Substitutions in a minibinder against a bacterial nucleotidyltransferase domain protein

The target is a bacterial polymerase beta nucleotidyltransferase domain-containing protein.

Target sequence: MAIDVTTLPEVARRVVAEIKEHPKVFAIFLFGSWARGEQMPISDVDIAVLLDNPNKSDEADIGSMYSPTVDVVLFHRLPIRIQFQVLKEGQPLFVRDEEKLKEVTFQVMRQYHEMEWFYRRYFEEVLR

Starting binder: MRRLTPEERRERNERRVERLTRYALDAYLRKNAGDPKKTSPEGIEEYLEIVVGRLYEAFMVNPQ

Computed backbone of the complex, before any changes:
Amino acid sequence: MAIDVTTLPEVARRVVAEIKEHPKVFAIFLFGSWARGEQMPISDVDIAVLLDNPNKSDEADIGSMYSPTVDVVLFHRLPIRIQFQVLKEGQPLFVRDEEKLKEVTFQVMRQYHEMEWFYRRYFEEVLR
Amino acid sequence: MRRLTPEERRERNERRVERLTRYALDAYLRKNAGDPKKTSPEGIEEYLEIVVGRLYEAFMVNPQ
């Protein structure tokens, strides 16, 4: 279920509006406390941006955005465990390409489960 | 919009690592709430070492 962007602070709404104009952005997710409805008034707004085949210039365009209360992260830079959690618990604010999002979601789910299988065996050995 | 200085970028990335660590830990604890091994201090410490290391690599070694 997508959260209504109008419930976010004005600065976050402006940041989202600017980001969605970038041609390679195909989705924007809200995550963290705001996505769970657990925010405090001073809580930063956590935004993950999904880019289609970005180059360094594309990453700089998005990653250089400054806001003291909005943290804009590039989704592909996140560790796989956090990518999984963003897709599972996050709320889409913008989706341009539903099929690309499904593809990425499937890839993240596969990678996460593969990593969890190996990590579980390691964890059992370490914590015996 | 203005470009962050290197010091400002480092400070933002340090706060980001802290916030994402708490985000990941909260999710880990919810997922494993019924598992006394994974929710023990030792299990949490092991998980945090992995997560913090990955986040540090992502944002402090190769900054966004």

Nothing here is measured in a lab: both the structures and the verdict on each substitution are computed predictions.

The first variant, A58Y in helix 2, scores far below the starting baseline in the prediction. Binder A58 makes a backbone hydrogen bond to target R77, but with tyrosine there the binder cannot be placed reliably. The ring may be too large for such a close approach.

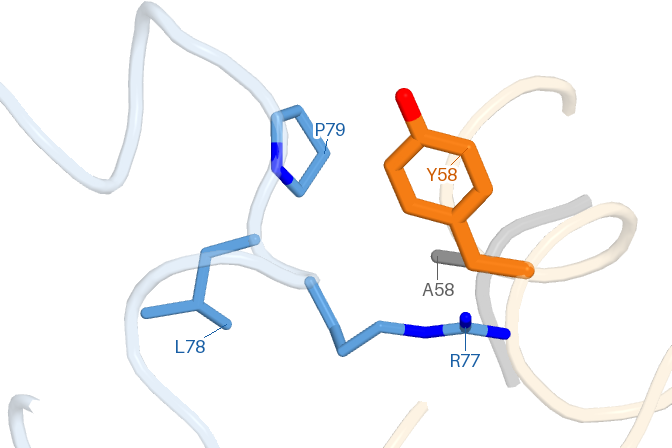
A58Y beside target R77, L78 and P79, with the old side chain gray, the new one orange and target residues blue. Throughout, dashed lines are the polar contacts of just the one model drawn; the text goes by what most predictions agree on, which may be fewer bonds.

Relative to the baseline, Y47F in helix 2 is predicted to bind far better, and it is carried forward. Either ring rests against target R81, while binder Y23 and Q64 pick up backbone-mediated hydrogen bonds with target Q85 and G63, respectively. Removing the hydroxyl may avoid the cost of burying a polar group, though the local contact is unchanged.

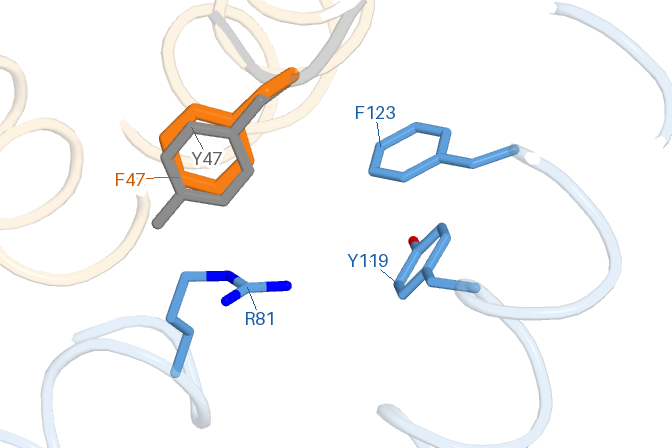
Y47F with target R81, Y119 and F123.

After L4P in the N-terminal loop and Y28T in helix 1, the modelled interface is plausibly less stable. Proline gives up the leucine's packing against target Y66, although binder R12 now reaches that ring, and binder R3 loses a hydrogen bond to target S64. Position 28 only grazes the target in both designs, but either substitution could be responsible.

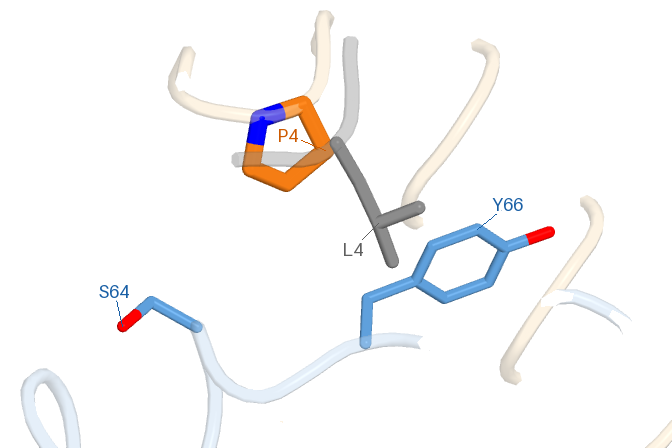
L4P with target S64 and Y66.

The binder with A24S in helix 1 and K38W in the loop between the helices is predicted to outbind the baseline, and replaces it. Serine settles against target I82, which alanine only brushed. Where lysine met just target F123, tryptophan spreads over R120, F123, E124 and L127, and binder N32 gains a hydrogen bond to target R120. The broader coverage is an appealing explanation, but this variant does not separate the two changes.

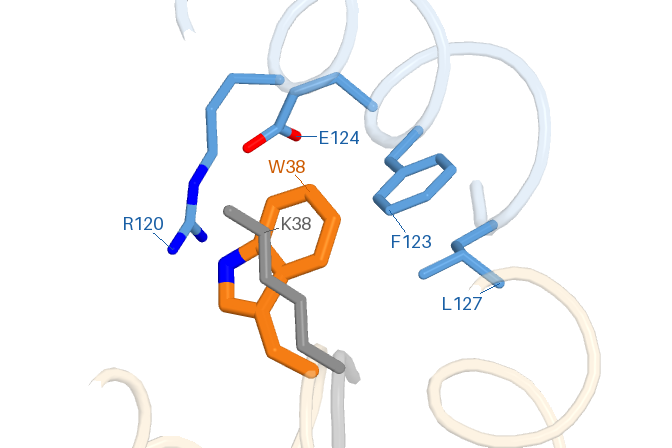
K38W with target R120, F123, E124 and L127.

Computed scoring places E46L, in helix 2, about level with the baseline, so it is not kept. Leucine extends the contact from target F123 to Y122 and V126, and binder Y28 and F47 also close in on F123. The extra hydrophobic packing brings no evident benefit.

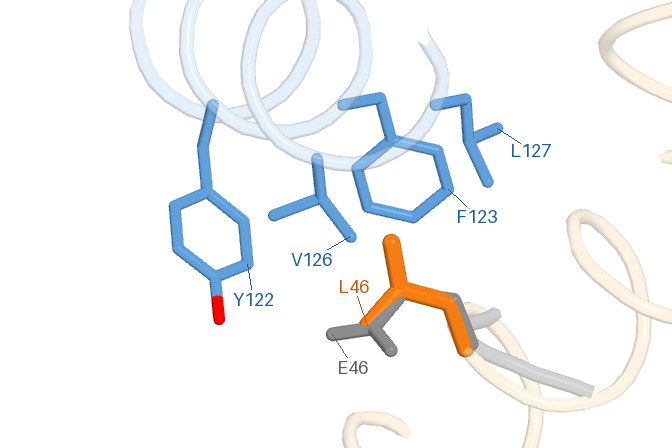
E46L with target Y122, F123, V126 and L127.

Compared with the baseline, S24A plus E46L is expected to bind about the same. Leucine makes the same added contacts, while alanine eases away from target I82. Since E46L alone is also neutral, the serine seems to matter little in this background. The baseline stays as it is.

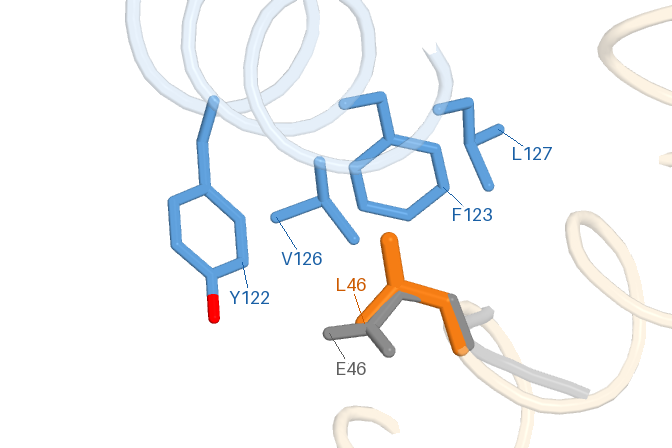
E46L, from the variant that also carries S24A, with target Y122, F123, V126 and L127.

Pairing S24A with F59Y in helix 2 leaves the predicted interface far less stable. Binder F59 nestles against target V73, R77 and L78, whereas tyrosine hardly engages them, and binder Y23 loses its backbone hydrogen bond to target Q85. Because S24A is tolerated alongside E46L, suspicion falls on the new hydroxyl, which may not suit this largely nonpolar patch.

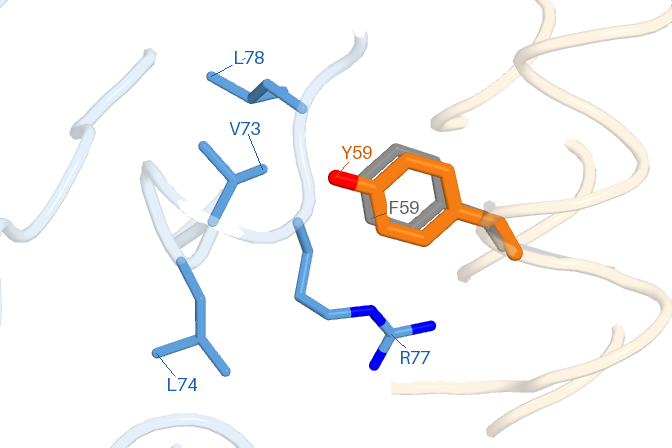
F59Y with target V73, L74, R77 and L78.

The binder with Y28F in helix 1 underperforms the baseline in the prediction. Tyrosine has no consistent contact with the target, and phenylalanine only skims target F123, so the contacts do not explain the loss. The same hydroxyl removal that helps at binder position 47 hurts here.

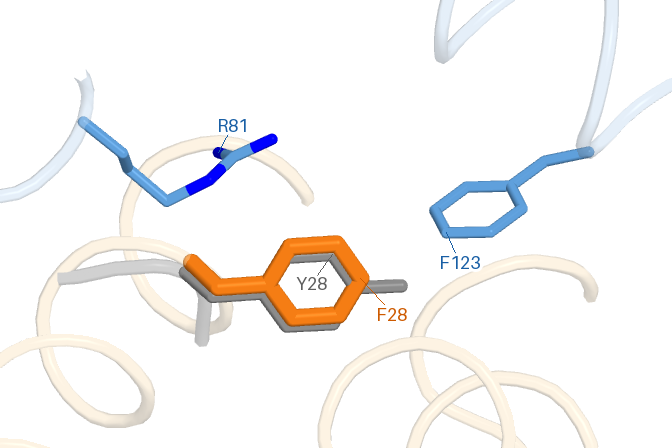
Y28F with target R81 and F123.

Scoring puts Q64F, at the binder's C-terminus, far below the baseline in predicted binding. Glutamine hydrogen-bonds to the backbone of target V72 and L74 and lies against V73 and L74. Phenylalanine's side chain cannot form such bonds and moves to target R77. Binder A58 also loses its bond to R77, and binder F59 its contact with target V73, suggesting that glutamine anchors this whole end.

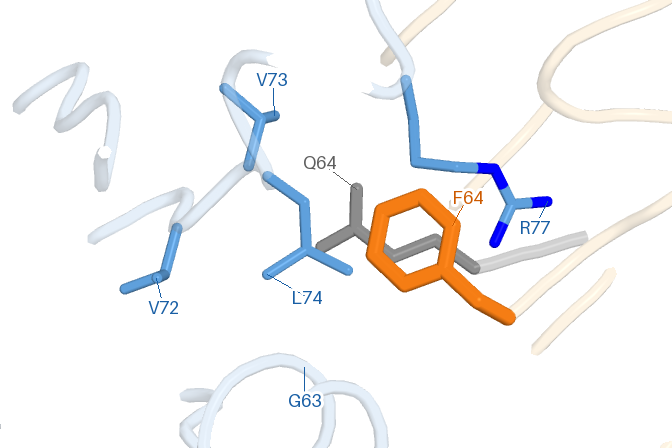
Q64F with target G63, V72, V73, L74 and R77.

Relative to the baseline, Y23W in helix 1 with W38A in the connecting loop is predicted to bind far worse. The larger ring at 23 keeps target F31, G32, I82 and Q85 and adds R36 and V86, but binder S24 and L55 lose their packing on target I82. Alanine at 38 abandons the patch around target F123, and the bond from binder N32 to target R120 goes too. Crowding at one site and lost coverage at the other could both contribute.

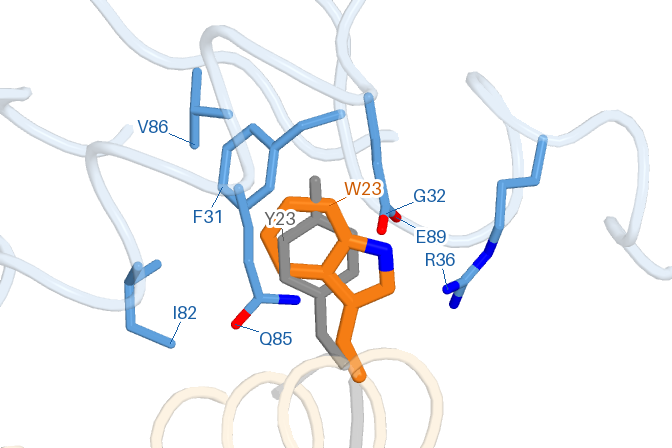
Y23W with target F31, G32, R36, I82, Q85 and V86.

With L55R in helix 2, the modelled interface is plausibly much less stable, and no dependable arrangement of the complex emerges. Leucine sits on target P79 and I82, a nonpolar surface that probably offers nothing to offset burying a charge.

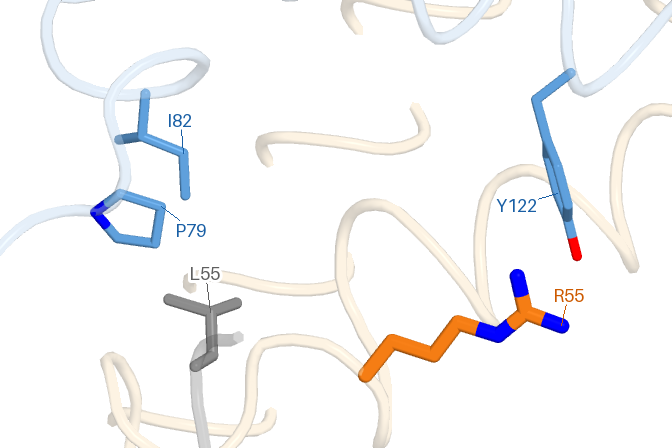
L55R laid onto the baseline's pose, with target P79, I82 and Y122.

The binder carrying K31E in helix 1 and G43F in helix 2 is computed to fall short of the baseline. Reversing the charge removes a salt bridge to target E116 and a hydrogen bond to target Y112. The new phenylalanine reaches target F123 and L127, but binder W38 lets go of L127, so part of that gain may be only an exchange.

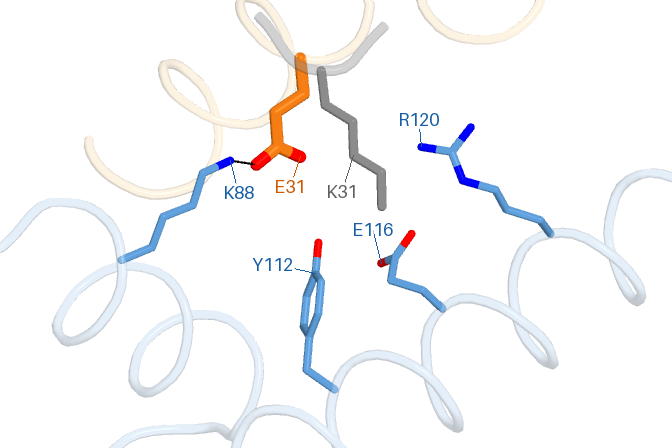
K31E with target K88, Y112, E116 and R120.

The prediction ranks L20R, in helix 1, far below the baseline. Leucine lies against target F31 and I82, and with arginine the binder finds no convincing placement. As with L55R, the likely problem is a charge introduced into a hydrophobic contact.

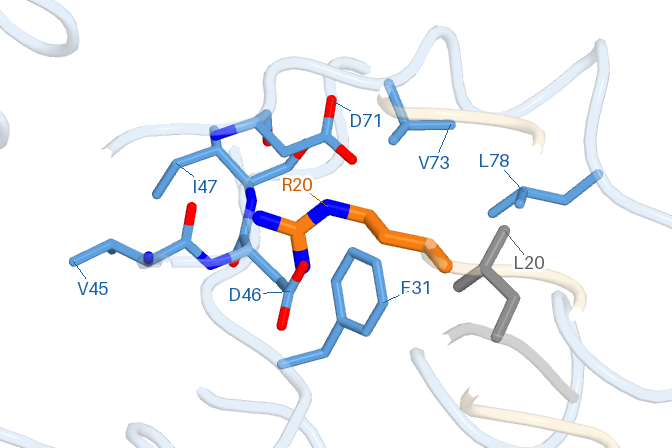
L20R laid onto the baseline's pose, with target F31, D46, D71, V73 and L78.

Against the baseline, K37R in the connecting loop with E42L in helix 2 is expected to bind much worse. Lysine's salt bridge to target E124 disappears, and arginine ends up near the like-charged target K88. Leucine gains packing on target Y119 and F123, but binder W38 now meets target F84 and Q85, and binder K31 loses its bonds to target Y112 and E116. This looks like a shift of the whole region, which either substitution might cause.

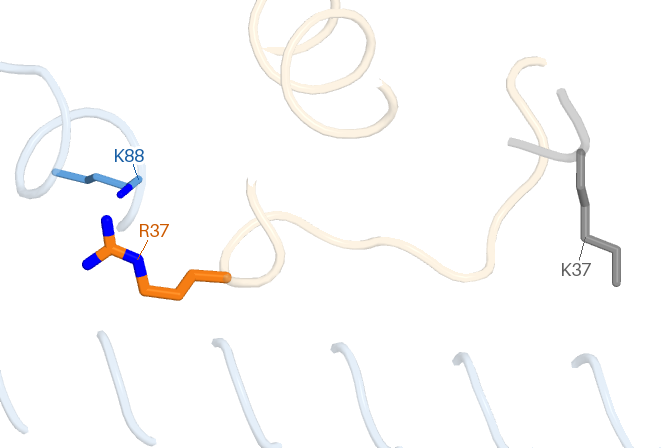
K37R near target K88, with the old binder laid onto the new pose.

The predicted interface is plausibly less stable after E42Q in helix 2 and P63A in the C-terminal loop. Glutamine sits more firmly on target L127 than glutamate did, and position 63 remains at the fringe of target R77. These contacts do not account for the drop, though losing proline might loosen the tail.

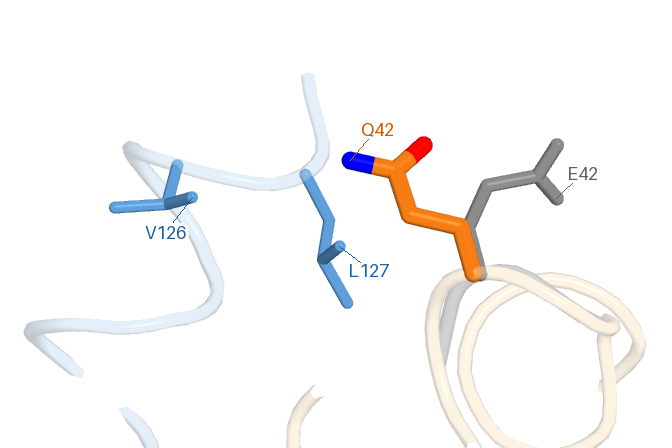
E42Q with target V126 and L127.

The binder with D26V and R30V, both in helix 1, is predicted to underperform the baseline by a wide margin, and its position on the target becomes uncertain. Binder D26 has only a glancing contact with target R36, but binder R30 forms a salt bridge with target E89 that valine cannot replace. Two beta-branched residues may also weaken the helix.

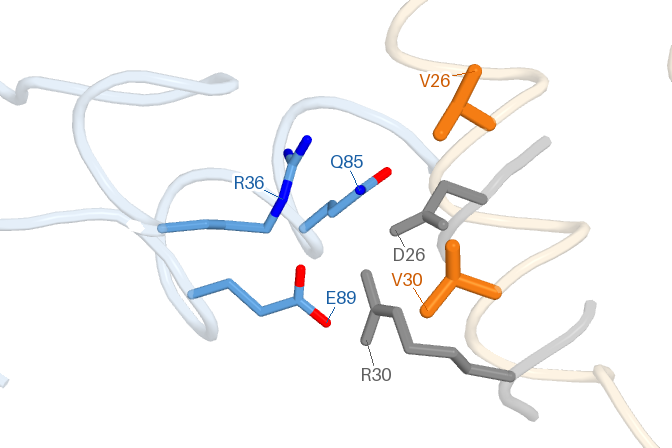
D26V and R30V laid onto the baseline's pose, with target R36, Q85 and E89.

Computed scoring leaves W38V with E46L roughly level with the baseline, which is retained. Valine gives up most of the loop tryptophan's coverage, and binder N32 loses its bond to target R120, while leucine spans target Y122, F123, V126 and L127. Packing from helix 2 may compensate, but there is no W38V-only variant to confirm it.

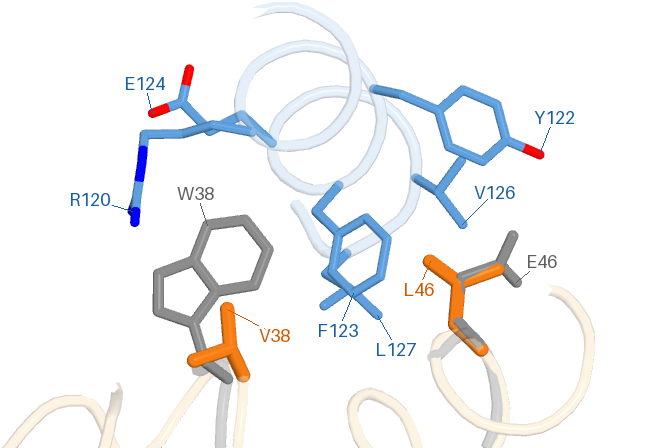
W38V and E46L with target R120, Y122, F123, E124, V126 and L127.

The best design overall carries A24S, K38W and Y47F, and is predicted to bind far better than the start, with a confidently modelled interface.

Final binder: MRRLTPEERRERNERRVERLTRYSLDAYLRKNAGDPKWTSPEGIEEFLEIVVGRLYEAFMVNPQ

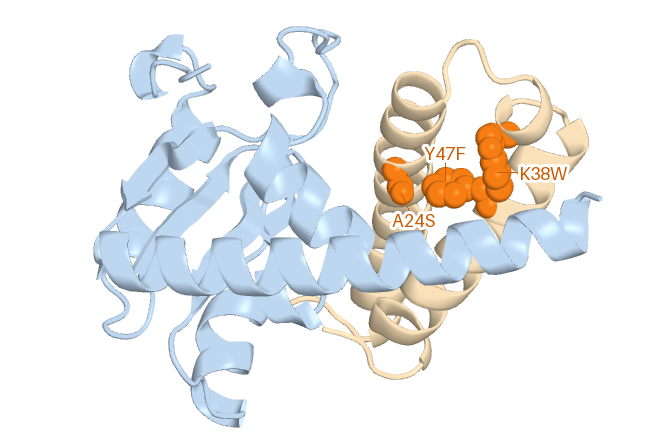
The final complex, with the target pale blue, the binder pale orange and the side chains that differ from the start as orange spheres.

For this target, the predictions favor a closely fitted hydrophobic center: binder L20 and Y23 on target F31 and I82, L55 on target P79 and I82, and F59 on target V73 and L78. Binder position 47, against target R81, does much better with phenylalanine than tyrosine, and 59 probably does too. Small residues suit 24 and 58, and tyrosine is preferred at 28 for unclear reasons. The patch around target F123 and L127 seems to reward hydrophobic cover from binder W38 or perhaps L46, with no further gain from having both.

Around that center, the favored designs keep matched polar partners: binder Q64 with the backbone of target V72 and L74, R16 and R19 with the target's acidic D44, D46 and D71, and R30, K31 and K37 with target E89, E116 and E124, respectively. Of these, only Q64 is tested alone. The predictions argue against arginine at 20 or 55, a bulky ring at 58, and giving up these hydrogen bonds or salt bridges for more hydrophobic surface.